User: The target is a MADF domain-containing protein from ants (Formicidae), possibly just one domain of it, and the binder is a nanobody.

Target: MFYKEDEDGNLLDDISESKELDKEIISIVRANRFLYNKNEKLYSNTQMKRLAWTTIGENLSKKKTGVEVEHRFAQLRQRFVKERKKVIQSQGRSGAGASHQIYTPQWDLYNDLMFLADTIKHRK

Starting nanobody: EVQLQASGGGLVQAGGSLRLSCAASRSLSSNDFLGWYRQAPGKQRELVASILPGNLILYPDSVKGRFAISRDNAENTVYLQMNSLKPEDTAVYYCNTIDSDNREFWGQGTQVTVSS

Predicted structure:
């Protein structure tokens, strides 16, 4: 188990070891574009992706199953999408007025996940 | 296009070691999947070692701790070091690559026979 969630589905992340494991996962996924970038031809290779998630789990400093790693990365991506949307929406509001109130994410892993930015679509 | 040449098989006594080589006809990208498979008579082909992009290595439990996959980019060669060999490791061993375009290439097999 990586995390506990509250009743709203928010992560209760107070474990420093879990944060370090998240950084390991992020680093490995970043090096394997086919796990996140739909434009990669290997992205559609379901067998290769399953092998990759299993392989990641075996190579973490604390061993995890491929299913656990894939699920955890999906949670990280979901949070990144929410934070990114706040940034993008704040830029649109600032561009219309004289005030420059740009939302600045306070999440430690936000910048580590910026490689995902071009793979997600946001509505204005 | 990649041509793969596997070699290094042979007859060895149980407990012995062999090193298999898989020479590629051109440079292998760090983004390629590299794998060693084996097939014993009457059995399905099975993965015994792999390197994924990002230098991620996987071994199935049957060979973990005994086999080691590596590559030499200067020689365009993938290796499989096999130690503590058992009769059940007797099989034809194949190397393969899958490139970033999802194209799969296989080498000819090399026979490994482990006598008791």
């Amino acid at each position: 188990m990586f995390y506990k969630e509250d009743e709203d589905g928010n992560l209760l992340d107070d474990i420093s070891e879990s944060k370090e494991l998240d950084k390991e996962i992020i680093s490995i996924v970043r090096a394997n574009r086919f796990l996140y970038n739909k434009n990669e031809k290997l992205y559609s290779n379901t067998q290769m992706k399953r092998l990759a998630w299993t392989t990641i789990g075996e190579n973490l400093s604390k061993k995890k199953t491929g299913v656990e790693v894939e699920h955890r990365f999906a949670q990280l991506r979901q949070r990144f999408v929410k934070e990114r949307k706040k940034v993008i929406q704040s830029q649109g509001r600032s561009g219309a007025g004289a005030s420059h109130q740009i939302y600045t994410p306070q999440w430690d892993l936000y910048n580590d996940l910026m490689f995902l930015a071009d793979t997600i679509k946001h509505r204005k | 296009e990649v041509q793969l040449q596997a070699s290094g098989g042979g007859l060895v006594q149980a407990g012995g070691s062999l090193r298999l080589s898989c020479a590629a006809s051109r440079s292998l990208s760090s983004n390629d999947f590299l794998g060693w498979y084996r097939q014993a008579p009457g059995k399905q082909r099975e993965l015994v070692a792999s390197i994924l992009p990002g230098n991620l290595i996987l071994y199935p439990d049957s060979v973990k701790g005994r086999f080691a996959i590596s590559r030499d980019n200067a020689e365009n060669t993938v290796y499989l070091q096999m130690n503590s060999l058992k009769p059940e490791d007797t099989a034809v061993y194949y190397c393969n690559t899958i490139d970033s375009d999802n194209r799969e290439f296989w080498g000819q097999g090399t026979q490994v026979t482990v006598s008791s």

Where is the site?

Expert: It spans helical target residues within I28–F34 and K41–N59, plus loop residues N32, N39 and E40. All structures and binding effects here are computed estimates, untested by experiment. Numbering is sequential along each chain, not an antibody scheme. Edited residues are always the nanobody's, and each candidate is compared with the template, the best design so far.

User: In CDR2, L56 touches target I28 and N59, and L58 touches T55 and E58; in CDR3, I98 meets target M48. Evaluate L56→F, L58→K and I98→L: better predicted binder, worse or equivalent?

Expert: A far worse binder, by prediction, with no reliable pose. Added bulk or a charge in place of leucine could disrupt packing, but the edits can't be separated.

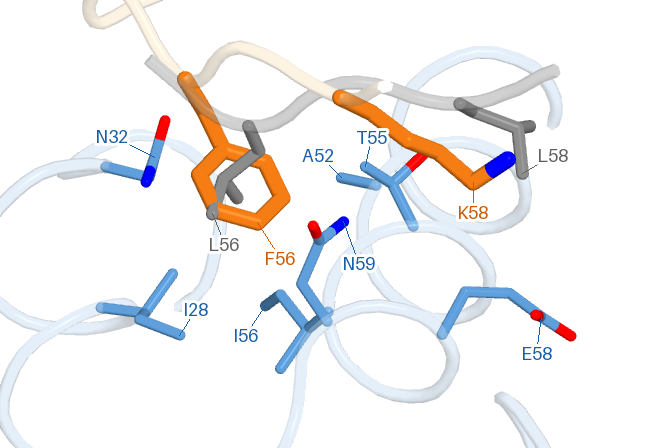
L56→F and L58→K near target I28, T55, E58 and N59, with old side chains gray, new ones orange and target residues blue. Dashes in these pictures mark polar contacts in a single prediction; the description keeps to bonds found in a majority of the models.

User: N31 in CDR1 has no steady contact, and L56 touches target I28 and N59. Is modelled binding preserved with N31→T and L56→I?

Expert: Preserved and improved in the prediction, so this becomes the template. T31 makes no steady contact, while nanobody I56 meets target I28 and T55. The pose shifts: nanobody F33 trades target L51 for L42, nanobody L52 trades A52 for N32, and nanobody I57 loses its backbone hydrogen bond to N59. This reseating may explain the gain.

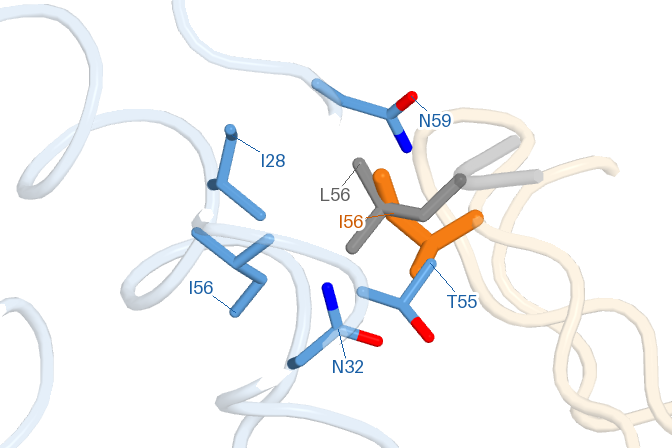
L56→I near target I28, T55 and N59.

User: P53 rests on target A31 and N32, its backbone hydrogen-bonding to N32. Nanobody I56 touches target I28 and T55, and I98 now touches L42. Do P53→Y, I56→N and I98→D lower the computed affinity?

Expert: Yes, predicted affinity drops sharply, and no convincing pose emerges. Losing proline's rigidity or making two hydrophobic contacts polar could be responsible.

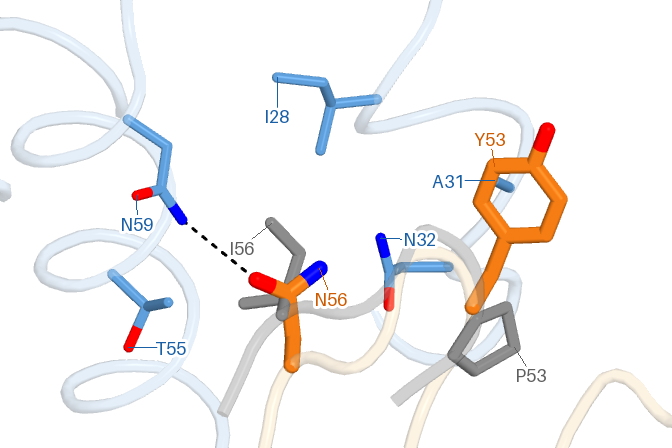
I56→N and P53→Y near target I28, A31, N32 and T55.

User: L52 touches target N32 and F34, and I57 grazes T55. N102 lies against target E40 and K41, hydrogen-bonding to the N39 and K41 backbone. How do L52→I, I57→T and N102→D affect the bound state?

Expert: The modelled bound state is stabilised, and all three enter the template. I52 and T57 keep the same partners, while nanobody I56 loses target I28. D102 hydrogen-bonds with target K41 through the backbone, despite the like charge of nearby E40. The contacts don't clearly explain the gain.

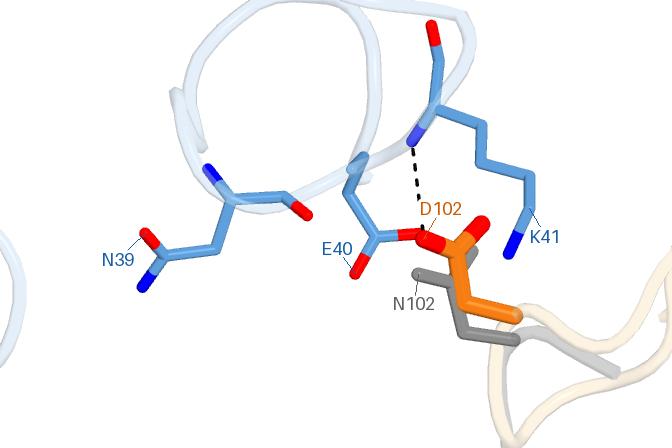
N102→D near target N39, E40 and K41.

User: S50 only brushes target M48, and R103 only brushes K41. What would you expect S50→P and R103→D to do to binding?

Expert: Probably weaken it greatly. P50 packs against target M48, and D103 has no steady contact. Proline may distort the strand entering CDR2, or the charge reversal may be unfavourable near target E40.

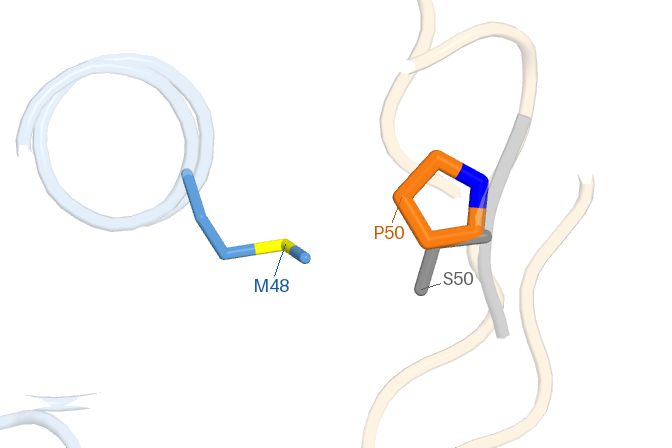
S50→P beside target M48.

User: D102 lies against target E40 and K41, hydrogen-bonding to K41's backbone. Is the D102→Y variant predicted to bind more tightly, and so worth synthesizing?

Expert: No, it is predicted to bind far worse, with no dependable pose. This lone edit suggests that a large ring cannot replace a short polar side chain against this stretch of backbone.

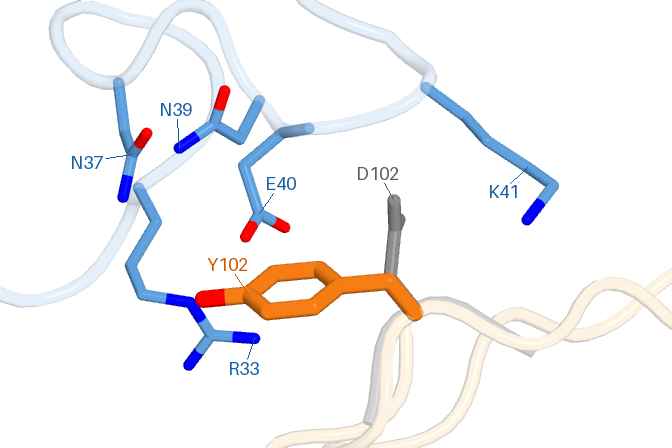
D102→Y, laid onto the earlier pose, near target N39, E40 and K41.

User: S50 brushes target M48, I52 touches N32 and F34, and D99 grazes R33. Evaluate S50→Y, I52→T and D99→A: better, worse or equivalent?

Expert: Predicted to be equivalent, so the template stays. Y50 packs against target M48, T52 hydrogen-bonds to N32 and keeps F34, and A99 has no steady contact. Nanobody G54 takes over from P53 at target A31 and N32, so gains and losses may cancel.

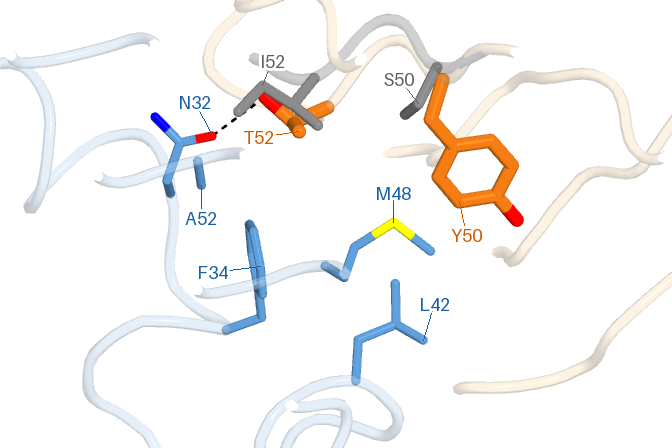
I52→T and S50→Y near target N32, F34 and M48.

User: F33 in CDR1 sits against target L42 and M48. Is predicted binding preserved with F33→I?

Expert: Preserved and improved, as modelled, making this the template. I33 contacts target F34 and L42, while nanobody L58 picks up M48. The smaller branched side chain probably fits this hydrophobic patch more snugly.

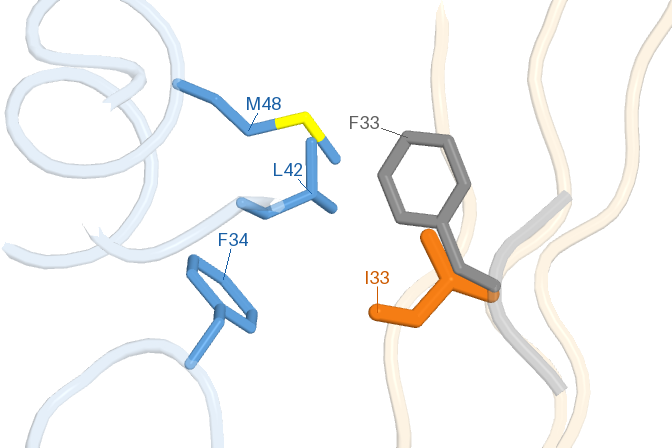
F33→I near target F34, L42 and M48.

User: I33 touches target F34 and L42, and D102 lies along E40 and K41. Is the I33→Y, D102→N variant expected to lose affinity?

Expert: Yes, predicted affinity is lost. Y33 keeps both partners and hydrogen-bonds to the target's R33 and F34 backbone, while N102 bonds to that of N39 and K41. A ring may again suit position 33 less well, though reverting position 102 could contribute.

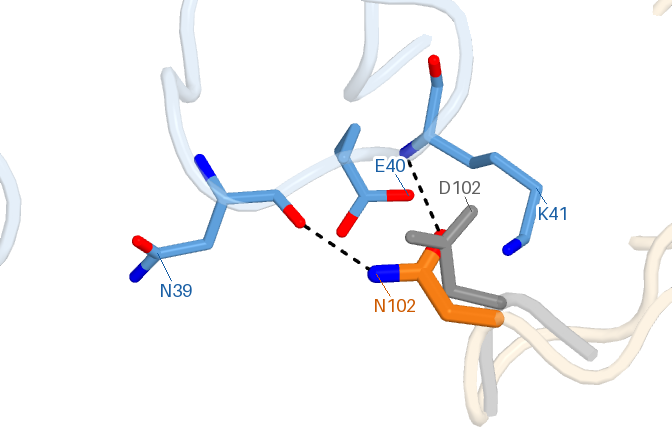
D102→N near target N39, E40 and K41.

User: S50, Y59 and R103 lightly touch target M48, L51 and K41, respectively. How would you characterise the bound state with S50→D, Y59→H and R103→A?

Expert: Strongly destabilised in the prediction, without a credible pose. A carboxylate beside hydrophobic target M48 may be costly, but the other large loss involving position 50 also removed R103, so the cause is unclear.

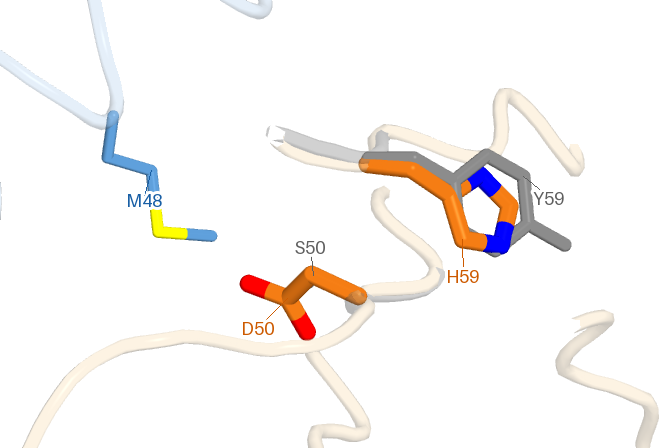
S50→D and Y59→H, laid onto the earlier pose, with target M48.

User: S100's backbone hydrogen-bonds to target R33, and D101 has no steady contact. What are S100→R and D101→V expected to do to binding strength?

Expert: Probably nothing. R100 keeps the bond, which needs no particular side chain, and V101 only grazes target R33.

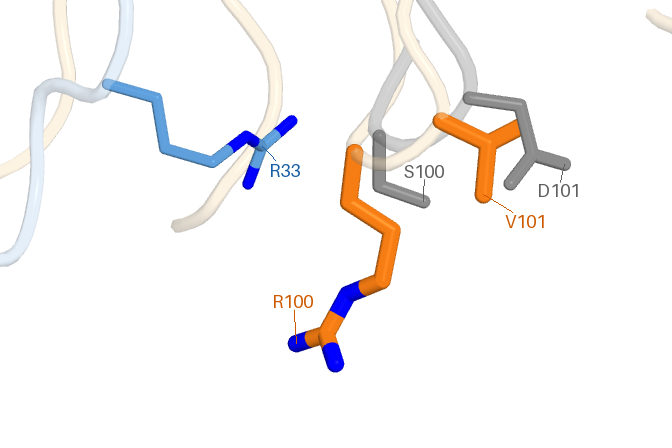
S100→R and D101→V beside target R33.

User: T57 brushes target T55, S100 bonds to R33, and D101 lacks a steady partner. Going by predicted affinity, is the variant with T57→K, S100→G and D101→R worth making?

Expert: Probably not; predicted binding looks unchanged. K57 still brushes target T55, and neither G100 nor R101 holds a contact, suggesting that the R33 bond is dispensable.

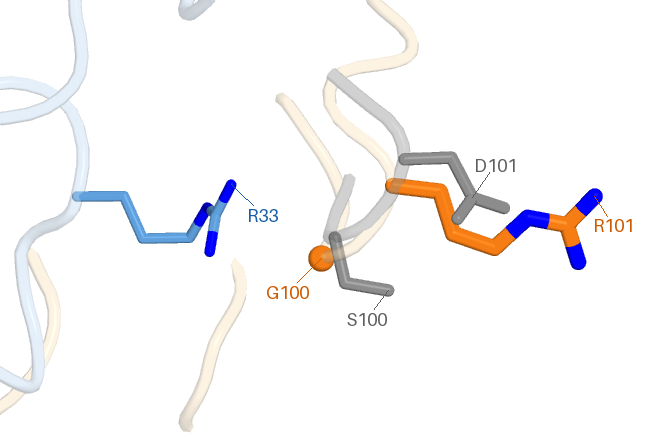
S100→G and D101→R beside target R33.

User: I52 touches target N32 and F34, nanobody I56 touches T55, and D101 touches nothing steadily. Evaluate I52→L, I56→P and D101→A: better, worse or equivalent?

Expert: A far worse predicted binder. L52 keeps both partners and A101 grazes target R33, but P56 only skims I28, T55 and N59. Proline is the likeliest cause, since earlier templates carry L52 and position 101 seems tolerant.

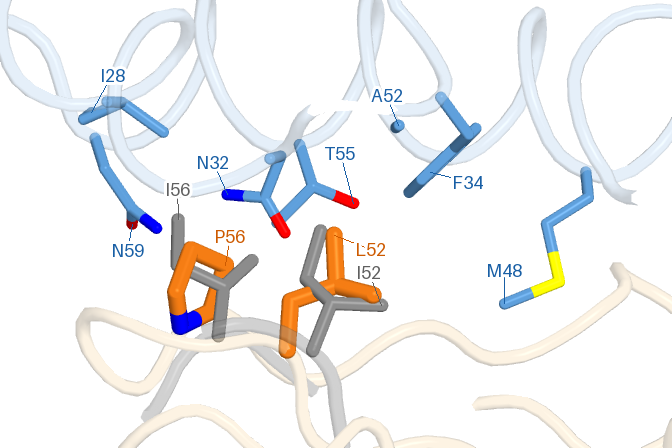
I52→L and I56→P near target I28, N32, F34, T55 and N59.

User: I52 meets target N32 and F34, while L58 lies across M48, L51, A52 and T55. Is modelled binding preserved with I52→F and L58→M?

Expert: No, it is predicted to fall steeply, with no trustworthy pose. The ring may crowd target F34, or flexible methionine may fit the helix less well than leucine.

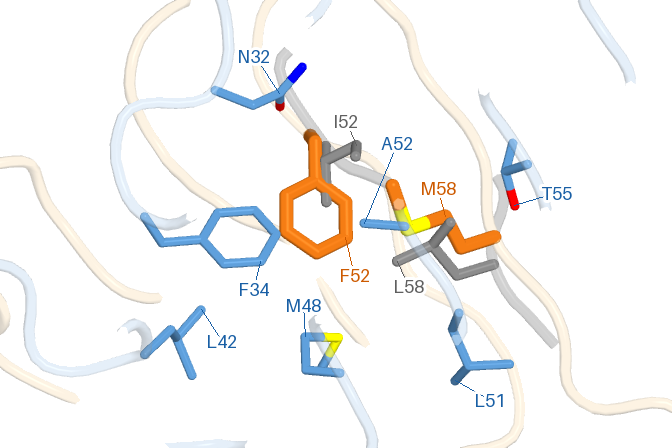
L58→M and I52→F near target N32, F34, M48, L51, A52 and T55.

User: Nanobody I56 touches target T55, Y59 grazes L51, and D101 has no steady contact. Are I56→L, Y59→F and D101→M predicted to cost affinity?

Expert: No, computed affinity is preserved, and the template stays. L56 reaches the target's T55, I56 and N59, F59 still grazes L51, and M101 finds no steady partner. Either aliphatic side chain seems to serve at position 56 here.

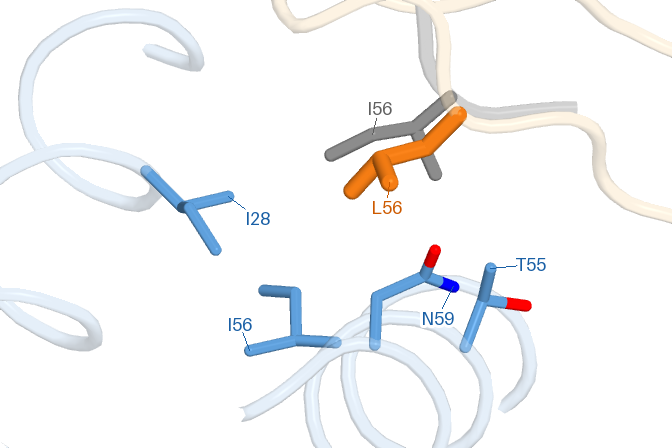
I56→L near the target's T55, I56 and N59.

User: T57 brushes target T55, and S100's backbone bonds to R33. How do T57→K and S100→G, without an edit at 101, affect the bound state?

Expert: The modelled bound state is essentially unaltered. K57 brushes target T55 and G100 only grazes R33, again suggesting that both positions are peripheral.

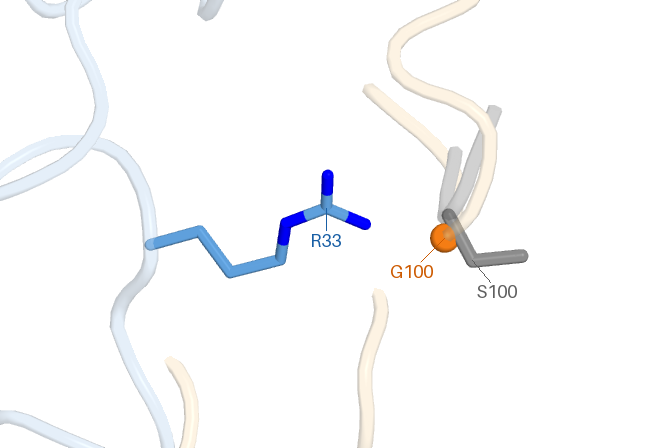
S100→G beside target R33.

User: Which design comes out best?

Expert: The template carrying N31→T, F33→I, L52→I, L56→I, I57→T and N102→D. It is predicted to bind far better than the start, with a confidently modelled interface.

Final nanobody: EVQLQASGGGLVQAGGSLRLSCAASRSLSSTDILGWYRQAPGKQRELVASIIPGNITLYPDSVKGRFAISRDNAENTVYLQMNSLKPEDTAVYYCNTIDSDDREFWGQGTQVTVSS

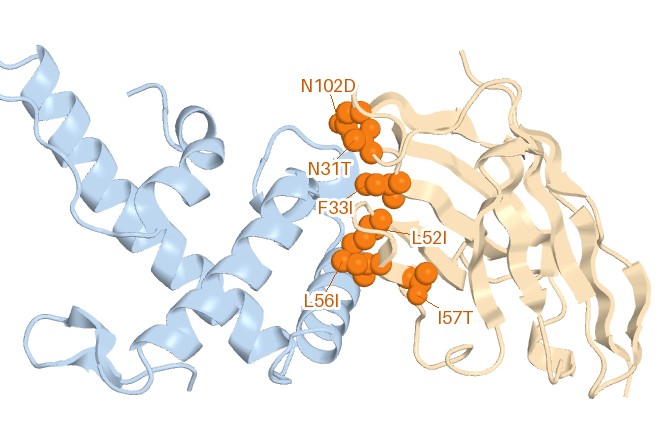
The whole final complex, target pale blue and nanobody pale orange, with side chains that differ from the start as orange spheres.

User: What does this target want from a binder?

Expert: The predictions favor medium-sized aliphatic side chains on its helical surface: nanobody I33 against target F34 and L42, I52 against N32 and F34, isoleucine or leucine at 56 against T55, L58 across M48, L51, A52 and T55, and I98 against L42. Of these, only the benefit of I33 is isolated.

Around that core, they favor a short polar residue at nanobody position 102, aspartate in the best design, bonding to the target's K41 backbone. That design also keeps nanobody P53 against target A31 and N32, and framework K64 in a salt bridge with target E58. Nanobody positions 57, 100 and 101 tolerate varied side chains without predicted gain.

The clearest thing to avoid is tyrosine at nanobody position 102. Rings at 33 or 52, proline at 50 or 56, charge at 50, 58 or 98, and removal of R103 also look risky, though that evidence comes mostly from combined edits.